# Fitting a helical minibinder to an AraC-family regulator

How can one small protein satisfy a surface that is oily in some places and charged in others? This site, on an AraC-family transcriptional regulator from Rhodobacterales, set leucines and isoleucines among glutamates, glutamines and exposed backbone. A binder had to cover the hydrophobic patches while finding partners for the polar groups around them.

Target sequence: MTRHLNLENAIFVQYAAQRLAELGHSSAEIFRAVPFGQSLVGQEEPYTDSRSIASFFQHAAKISEIDLFGLRFGQQTDLRKAGLLGYLALCAPQVLGFLSNLSDYARLFGEALHFDRSQLAETGALTWTYAVDAGTRPEIRGGESRVRTSAPDTAGIELSGQYVEFLVALILSNLRRSSQTRIRLRQVAFCHHRLSGAAEMEEFFGCRVQFGAPENLLRFETDDLTRELATGDPILLRILLQCAASQMKTMMAGERDIASQVEQSISRRLASGTAALETVAQDLGMSPRTLSRKLGDQGTSYFEILEKLREEMATQYLLHSELVLAEIAHLLGYRGLSSFNDAFKRWTGKSPGKFRSGS

The starting minibinder had 88 residues: MSREMKRFEFLFNLRLFLQLVRVLMKERKEKRKKAKNKEEKEKVDKEAQLGLERIIEIFEPAAAEMSDENKKEFEKIFKRVKKKFKKM

Backbone model:
């Protein structure tokens, strides 16, 4: 049995922190509930555990004194800020495609959010869960794989309330804008409870909102599922789907072996400077010594995996961007330009500057 | 908001842009291998050029919301990638 963190893209923590700063809150106040959150500022693809994201949004509502912080912030946020997943949704030709792509590719954004769209096309029902803490991973025992589930996490459900409201508002607001239609809901239910704010939520959704429900649910009017999106783009969607398929393949490999899990952990942490062996081992729920042994058993090492990733990323930045060399070095997790220069020359026989110029 | 916060938007969009360009270039290369004559190769190249234009179009609104410095940097990158596609 192996435990690991439910890592999620924390991009919306950065945007929410930016909003709180615009409201006049200091960085110390903003990140008090998530002390490592200051290290997330300025990262191109920030990742952290799903509990920290949930805690941050609860804290944001508290310090801003905005009871519906998540709901209002979600309405104000462009889904394109979710990156590849956001574009996959927006480029779909119809509402059903928007929702299906968000559901099918949610793993691109993190490990915590899981949709069930099995009843969407027929009944309009979309359900989901947001896992605040990592669950039990499948084990292989005598050729049989087993999955163990935790008892219901009532405290985690309540902790995630603001962030779940943010995600739903983000999805629905962007769907309504891209369809140029007030897409109708027949039913909205949340697992978490609320003492206040239901009236504003019901005005936003256009229907009654149930709290304390057995599952999180959006039920759409089925006639609205075939409405076209003004943002639909079949040419771009084909390209986006190819990119998504490649990323999903890499993630599936990570679920199967330790070297792939290390690669994913490093990739998510590299620019923040938090991809050290010790931290990667902690992500995977083992000691650095145990991790090094398991990688050795597979014929590789933490260093070899790190170097491969750095070389691949460096090549892309040098060939296809105008980033200065010092910034590339920083994005790759080097302490300084000279360390990057030495490594790149070792990999390719050329300095980064000569490689970029073609000489 | 800090200069670092403004820079993260640029880098976030740049990473996605580069991923999409990489996919498009791979697709073009594979299709060119299957092309039987000059006319089919030109069709593949024209299709790839249209795909690049679509990719750039989704990032122009995001670039317009960035700082002037970051916007200018994206515009240089768009020019560089367009030029490389024409040379291929």

Its first helix ran across the site, with the second and third contributing at the edges. Each mutant was compared with the parent, meaning the best design up to that point. All structures and changes in binding were computed, not measured.

## 1. E9R, F12L and E73Y

This mutant was expected to be a weaker binder, so the parent stayed. In helix 1, R9 kept a hydrogen bond to target Y15 but lost the salt bridge to K81. F12 had reached target I11, E44, E45, K81 and G83, whereas the smaller leucine met only E45. In helix 3, Y73 hydrogen-bonded to target E327, while binder R7 lost its salt bridge to that residue. Any of these changes could have contributed.

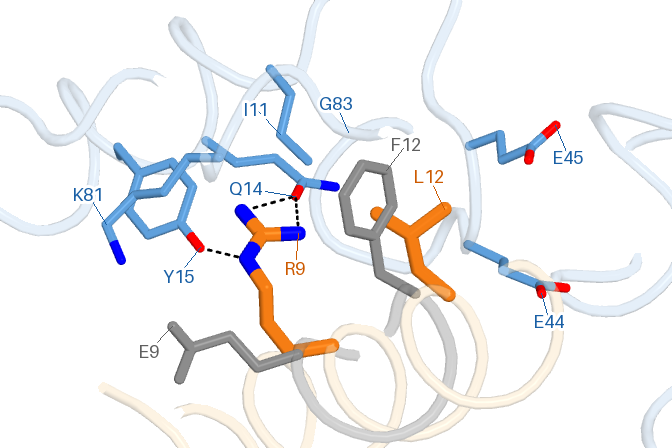
F12L and E9R near target I11, Y15, E44, E45, K81 and G83, with old side chains gray, new ones orange and target residues blue. Dashes in these pictures mark polar contacts in a single prediction; the text follows the consensus of the predictions, so the two can differ.

## 2. F10L and V23Y

Together, these helix 1 mutations were predicted to impair binding severely, and both were dropped. F10 had grazed target L323, and leucine found no lasting partner. V23 had rested against target Q242 and C243; tyrosine kept C243 and hydrogen-bonded to S246 but left Q242. The ring may have been too bulky there, although its effect was not separated from that of F10L.

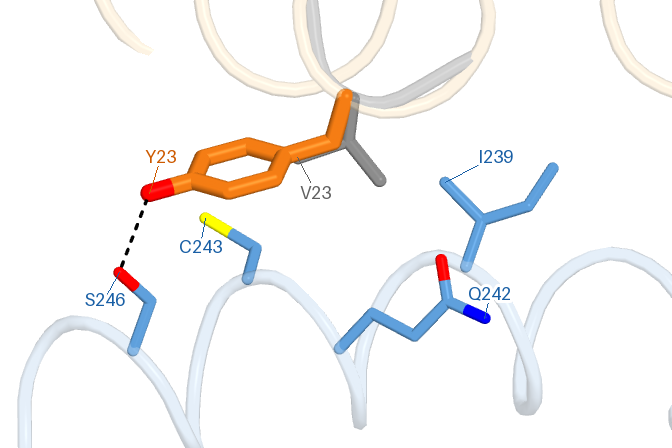
V23Y with target I239, Q242, C243 and S246.

## 3. E9V, L20I and L24W

Weaker binding was predicted for this combination, which was set aside. V9 still touched target Y15 but could form neither the hydrogen bond to it nor the salt bridge to K81. Isoleucine at binder position 20 retained target L240 and C243 but lost I239. W24, for all its extra surface, met only I239, as leucine had.

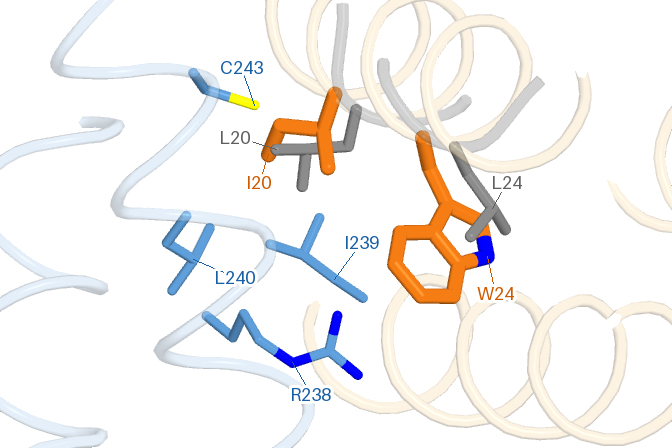
L20I and L24W with target R238, I239, L240 and C243.

## 4. M1K and F10L

The pair was predicted to impair binding and was not kept. At the binder's N-terminus, methionine had lain against target Q18 and A21, while lysine only brushed Q18. L10 again lacked a stable contact, and binder E9 lost its hold on target Y15. F10L had now appeared in two mutants with poorer predictions, but never alone.

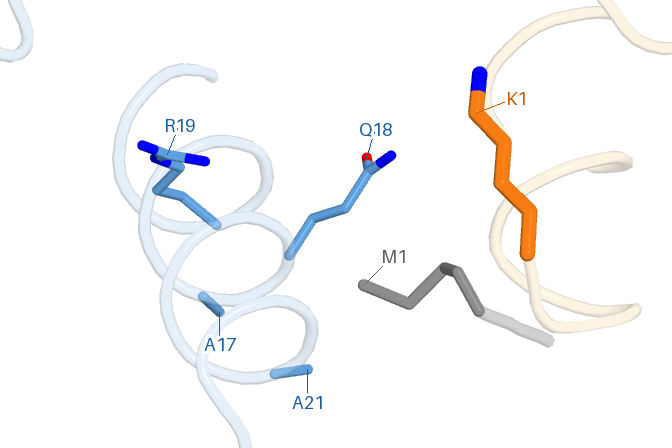
M1K with target A17, Q18, R19 and A21.

## 5. F12Y, L14M and E73I

Predicted binding was essentially unchanged, and the parent remained. Y12 gave up several of the phenylalanine's contacts but hydrogen-bonded to the backbone of target K81 and G83. M14 lost the leucine's contacts with target S321 and L323, and I73 made no persistent contact. The new hydrogen bonds may have offset the lost packing.

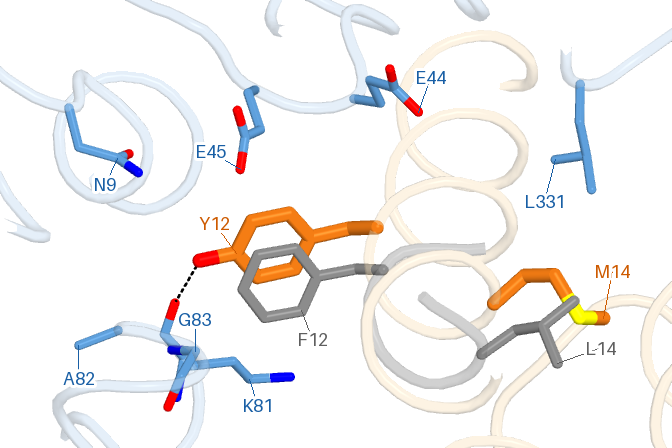
F12Y and L14M with target E44, E45, K81, G83 and L331.

## 6. M1Y and E27Q

This mutant was expected to bind more weakly and was discarded. Y1 hydrogen-bonded to the backbone of target Q14 and lay against A17, Q18 and F31. Further along helix 1, Q27 still touched target Q242 but lacked the glutamate's hydrogen bond. A neutral amide is a poorer acceptor than a carboxylate, which might have outweighed the tyrosine's new contacts.

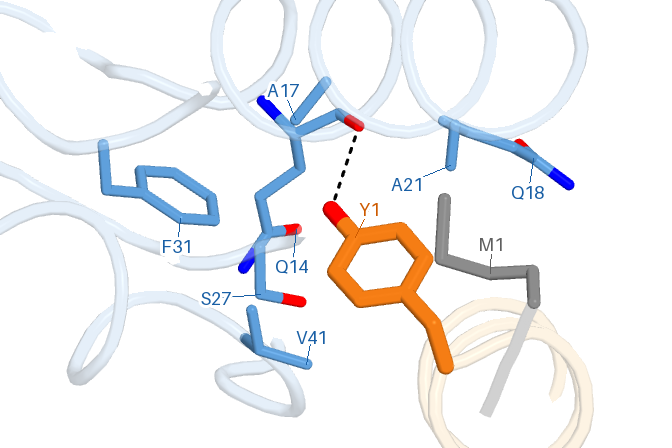
M1Y with target Q14, A17, Q18, A21 and F31.

## 7. E73L and I77S

These helix 3 mutations were predicted to improve binding, and the mutant became the parent. E73 had only skimmed target E322 and L323; leucine settled against both and removed a negative charge near E322. S77 kept the isoleucine's contact with target S321 and added a hydrogen bond to the E322 backbone. Binder F10 also closed onto target L323. A hydrophobic side chain paired with a small hydroxyl plausibly suited this loop, though neither mutation could be credited alone.

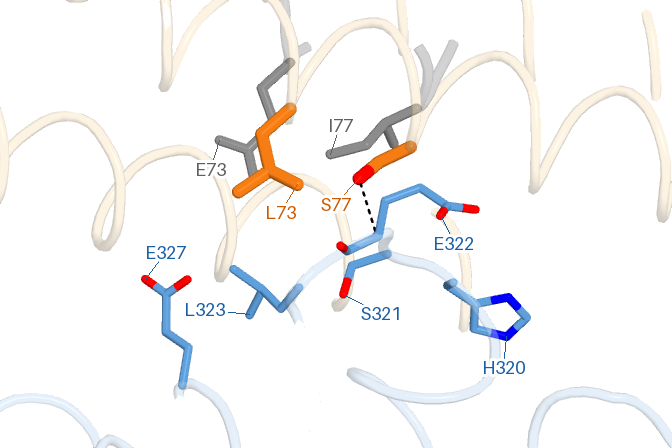
I77S and E73L with target H320, S321, E322, L323 and E327.

## 8. E4I and E9D

Little change in binding was predicted, so neither was adopted. Near the start of helix 1, I4 made firmer contact with target V41 than glutamate had. The shorter D9 preserved the hydrogen bond to target Y15 but lost the salt bridge to K81. That bridge therefore seemed dispensable, at least alongside E4I.

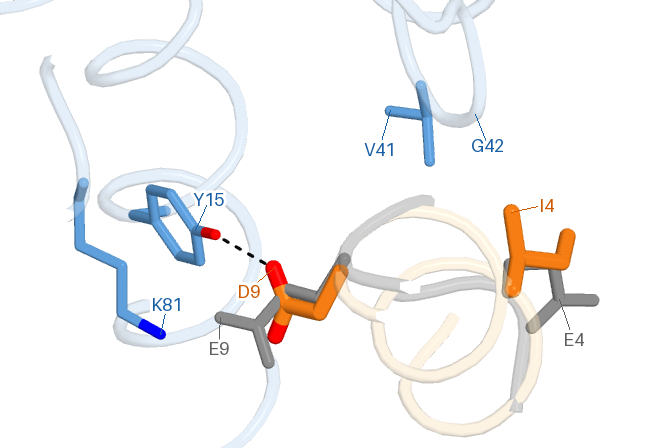
E9D and E4I with target Y15, V41, G42 and K81.

## 9. F8M, F12R and I58A

The triple mutant was expected to be a stronger binder and replaced the parent. In that parent, F12 had touched only target G83. Arginine reached I11 and E44 and hydrogen-bonded to Q14 and the E44 backbone. The flexible M8 lay along target G42, Q43 and E44, leaving the phenylalanine's contacts with I11, Q14 and P46. In helix 2, A58 largely withdrew from target Y87 and L236. A long, positive hydrogen-bond donor beside an acidic loop offered a plausible explanation, but the mutations were not tested separately.

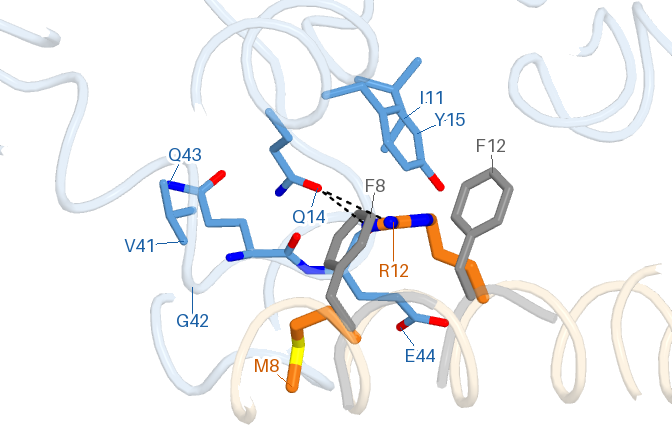
F12R and F8M with target I11, Q14, G42, Q43 and E44.

## 10. M5F and G51A

Binding was predicted to stay about level, leaving the parent in place. F5 retained the methionine's contacts with target Q14 and Q18 but exchanged V41 for Y15. In helix 2, A51 remained at the fringe of target I235 and I239, as glycine had been.

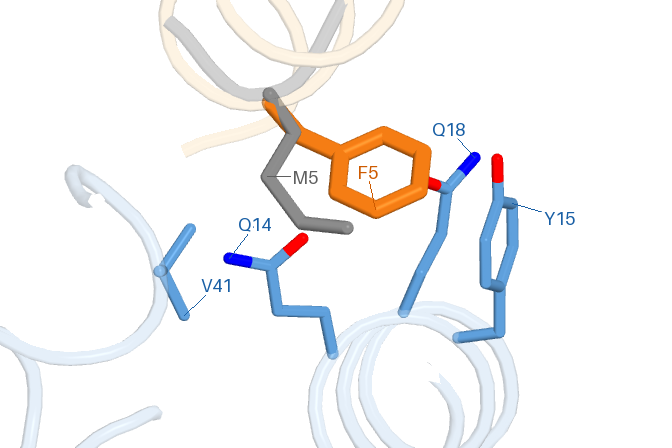
M5F with target Q14, Y15, Q18 and V41.

## 11. Q19T, L50I and S77T

This mutant was expected to bind much like the parent and was passed over. The shorter T19 lost the glutamine's hydrogen bond to target Q247, and T77 lost the serine's bond to the E322 backbone. I50 met target I235, as leucine had. The contacts did not explain why those losses cost so little.

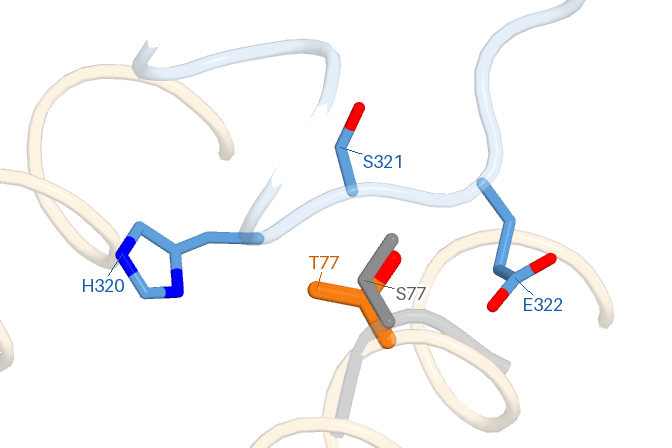
S77T with target H320, S321 and E322.

## 12. M1Y, L16F and I55V

No clear gain or loss in binding was predicted, and the parent was retained. Y1 traded target Q18 for A17, A21 and V41. F16 kept the leucine's contacts with target G83, L84 and Y87 and added L240, while V55 still met I239. Tolerance of M1Y here cast suspicion on E27Q in mutant 6, although the parent and the tyrosine's contacts differed.

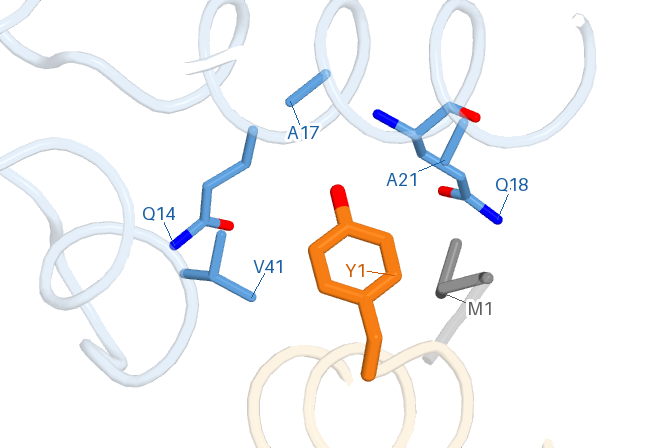
M1Y with target Q14, A17, Q18, A21 and V41, the old binder overlaid on the new pose.

## 13. R15K, R54H and P61E

These mutations were predicted to leave binding about the same and were not carried forward. K15 formed a salt bridge with target E45, where arginine had used E44. H54 replaced a salt bridge to target D233 with a hydrogen bond and stayed against I235. Position 61, previously without a stable partner, gained a salt bridge to target R80, while binder E65 lost its bridge to target K81. The exchanges may have balanced.

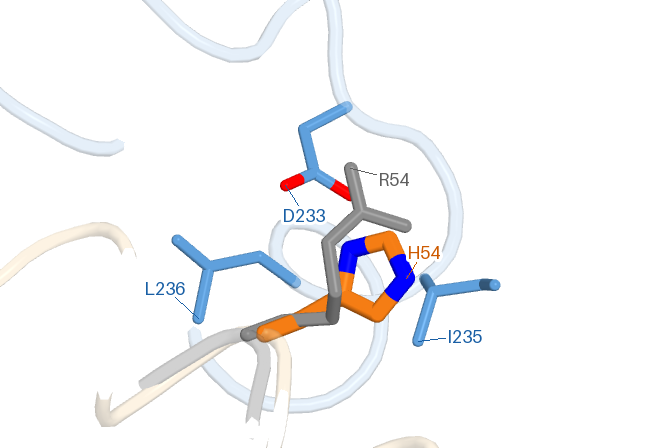
R54H with target D233, I235 and L236.

## 14. M25E and P61K

The expected binding matched the parent's closely, so the parent stood. In helix 1, E25 replaced the methionine's packing against target H320 with a hydrogen bond, suggesting that the histidine accepted either kind of partner. In helix 2, K61, like proline, made no sustained target contact.

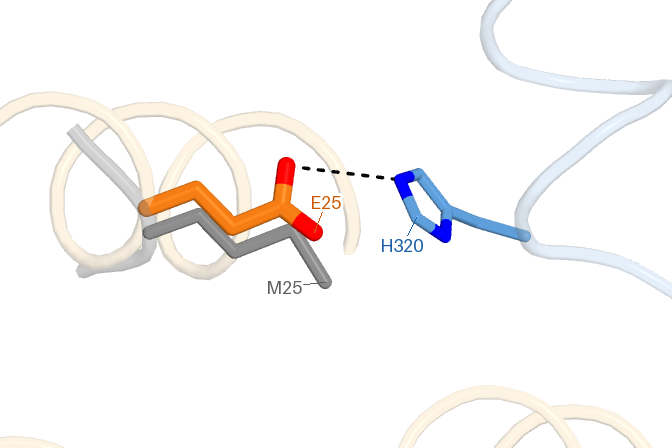
M25E with target H320.

## 15. R22K, V23T and R54H

Predicted binding hardly moved, and none of these was retained. R22 had just reached target Q316; lysine lay against it and formed a salt bridge with E312. T23 preserved the valine's contacts with target Q242 and C243 and added I239. H54 again hydrogen-bonded to target D233. Threonine is close to valine in shape, so its tolerance fitted the idea that tyrosine had been too large.

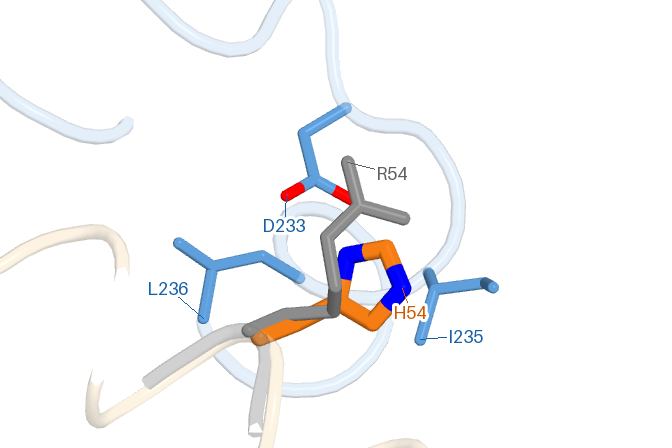
R54H with target D233, I235 and L236.

## 16. M5F and K43Q

This pair was predicted neither to improve nor to impair binding appreciably, and the parent was kept. F5 again swapped target V41 for Y15. Binder position 43, in helix 2, had no lasting target contact as lysine or glutamine, so M5F itself was probably neutral.

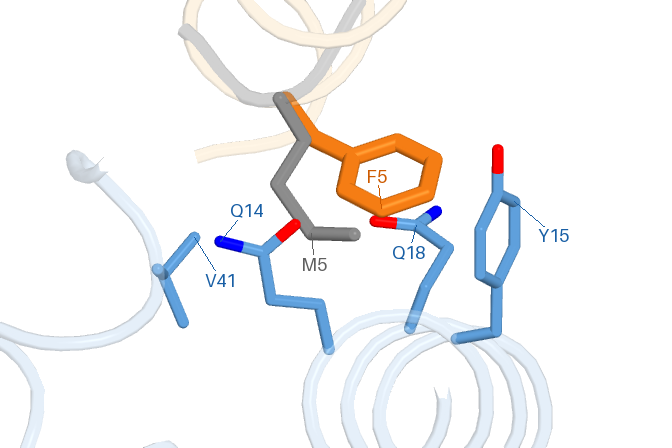
M5F with target Q14, Y15, Q18 and V41.

## The resulting design

The best design was mutant 9, carrying F8M, F12R, I58A, E73L and I77S. It was expected to be a stronger binder than the start, and its interface was modelled with confidence.

Final sequence: MSREMKRMEFLRNLRLFLQLVRVLMKERKEKRKKAKNKEEKEKVDKEAQLGLERIIEAFEPAAAEMSDENKKLFEKSFKRVKKKFKKM

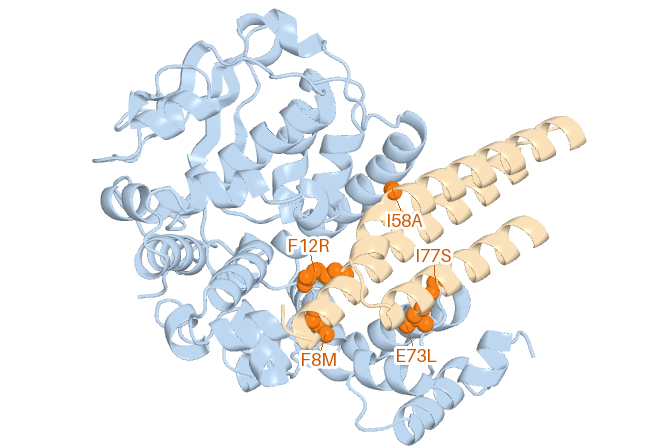
The final complex, with the target pale blue, the binder pale orange and side chains differing from the start as orange spheres.

## What the target wanted

The predictions favored a hydrophobic face on helix 1. Binder L16, L20 and L24 covered the patch of target L84, Y87, I239, L240 and C243, while F10, L11, L14 and L18 met Y317, H320, L323 and L331. Position 23 appeared to suit a compact valine or threonine, and positions 5 and 16 tolerated phenylalanine.

Around that face, the predictions favored polar partners: arginine at binder position 12, accompanied by M8, and a positive residue at 15 beside the target's E44 loop; an acid at 9 for target Y15; glutamate at 27 for Q242; and arginine or histidine at 54 for D233. On helix 3, L73 and S77 were favored together, although L73 was no longer a firm contact in the final model. Binder R80 and K84 hydrogen-bonded to the backbone of target L319 but were never varied.

The changes to avoid, all inferred from combined mutations, were a bulky ring at binder position 23, leucine at 10 or 12, and loss of the acid at 9 or 27. Extra contacts alone were no assurance of better predicted binding.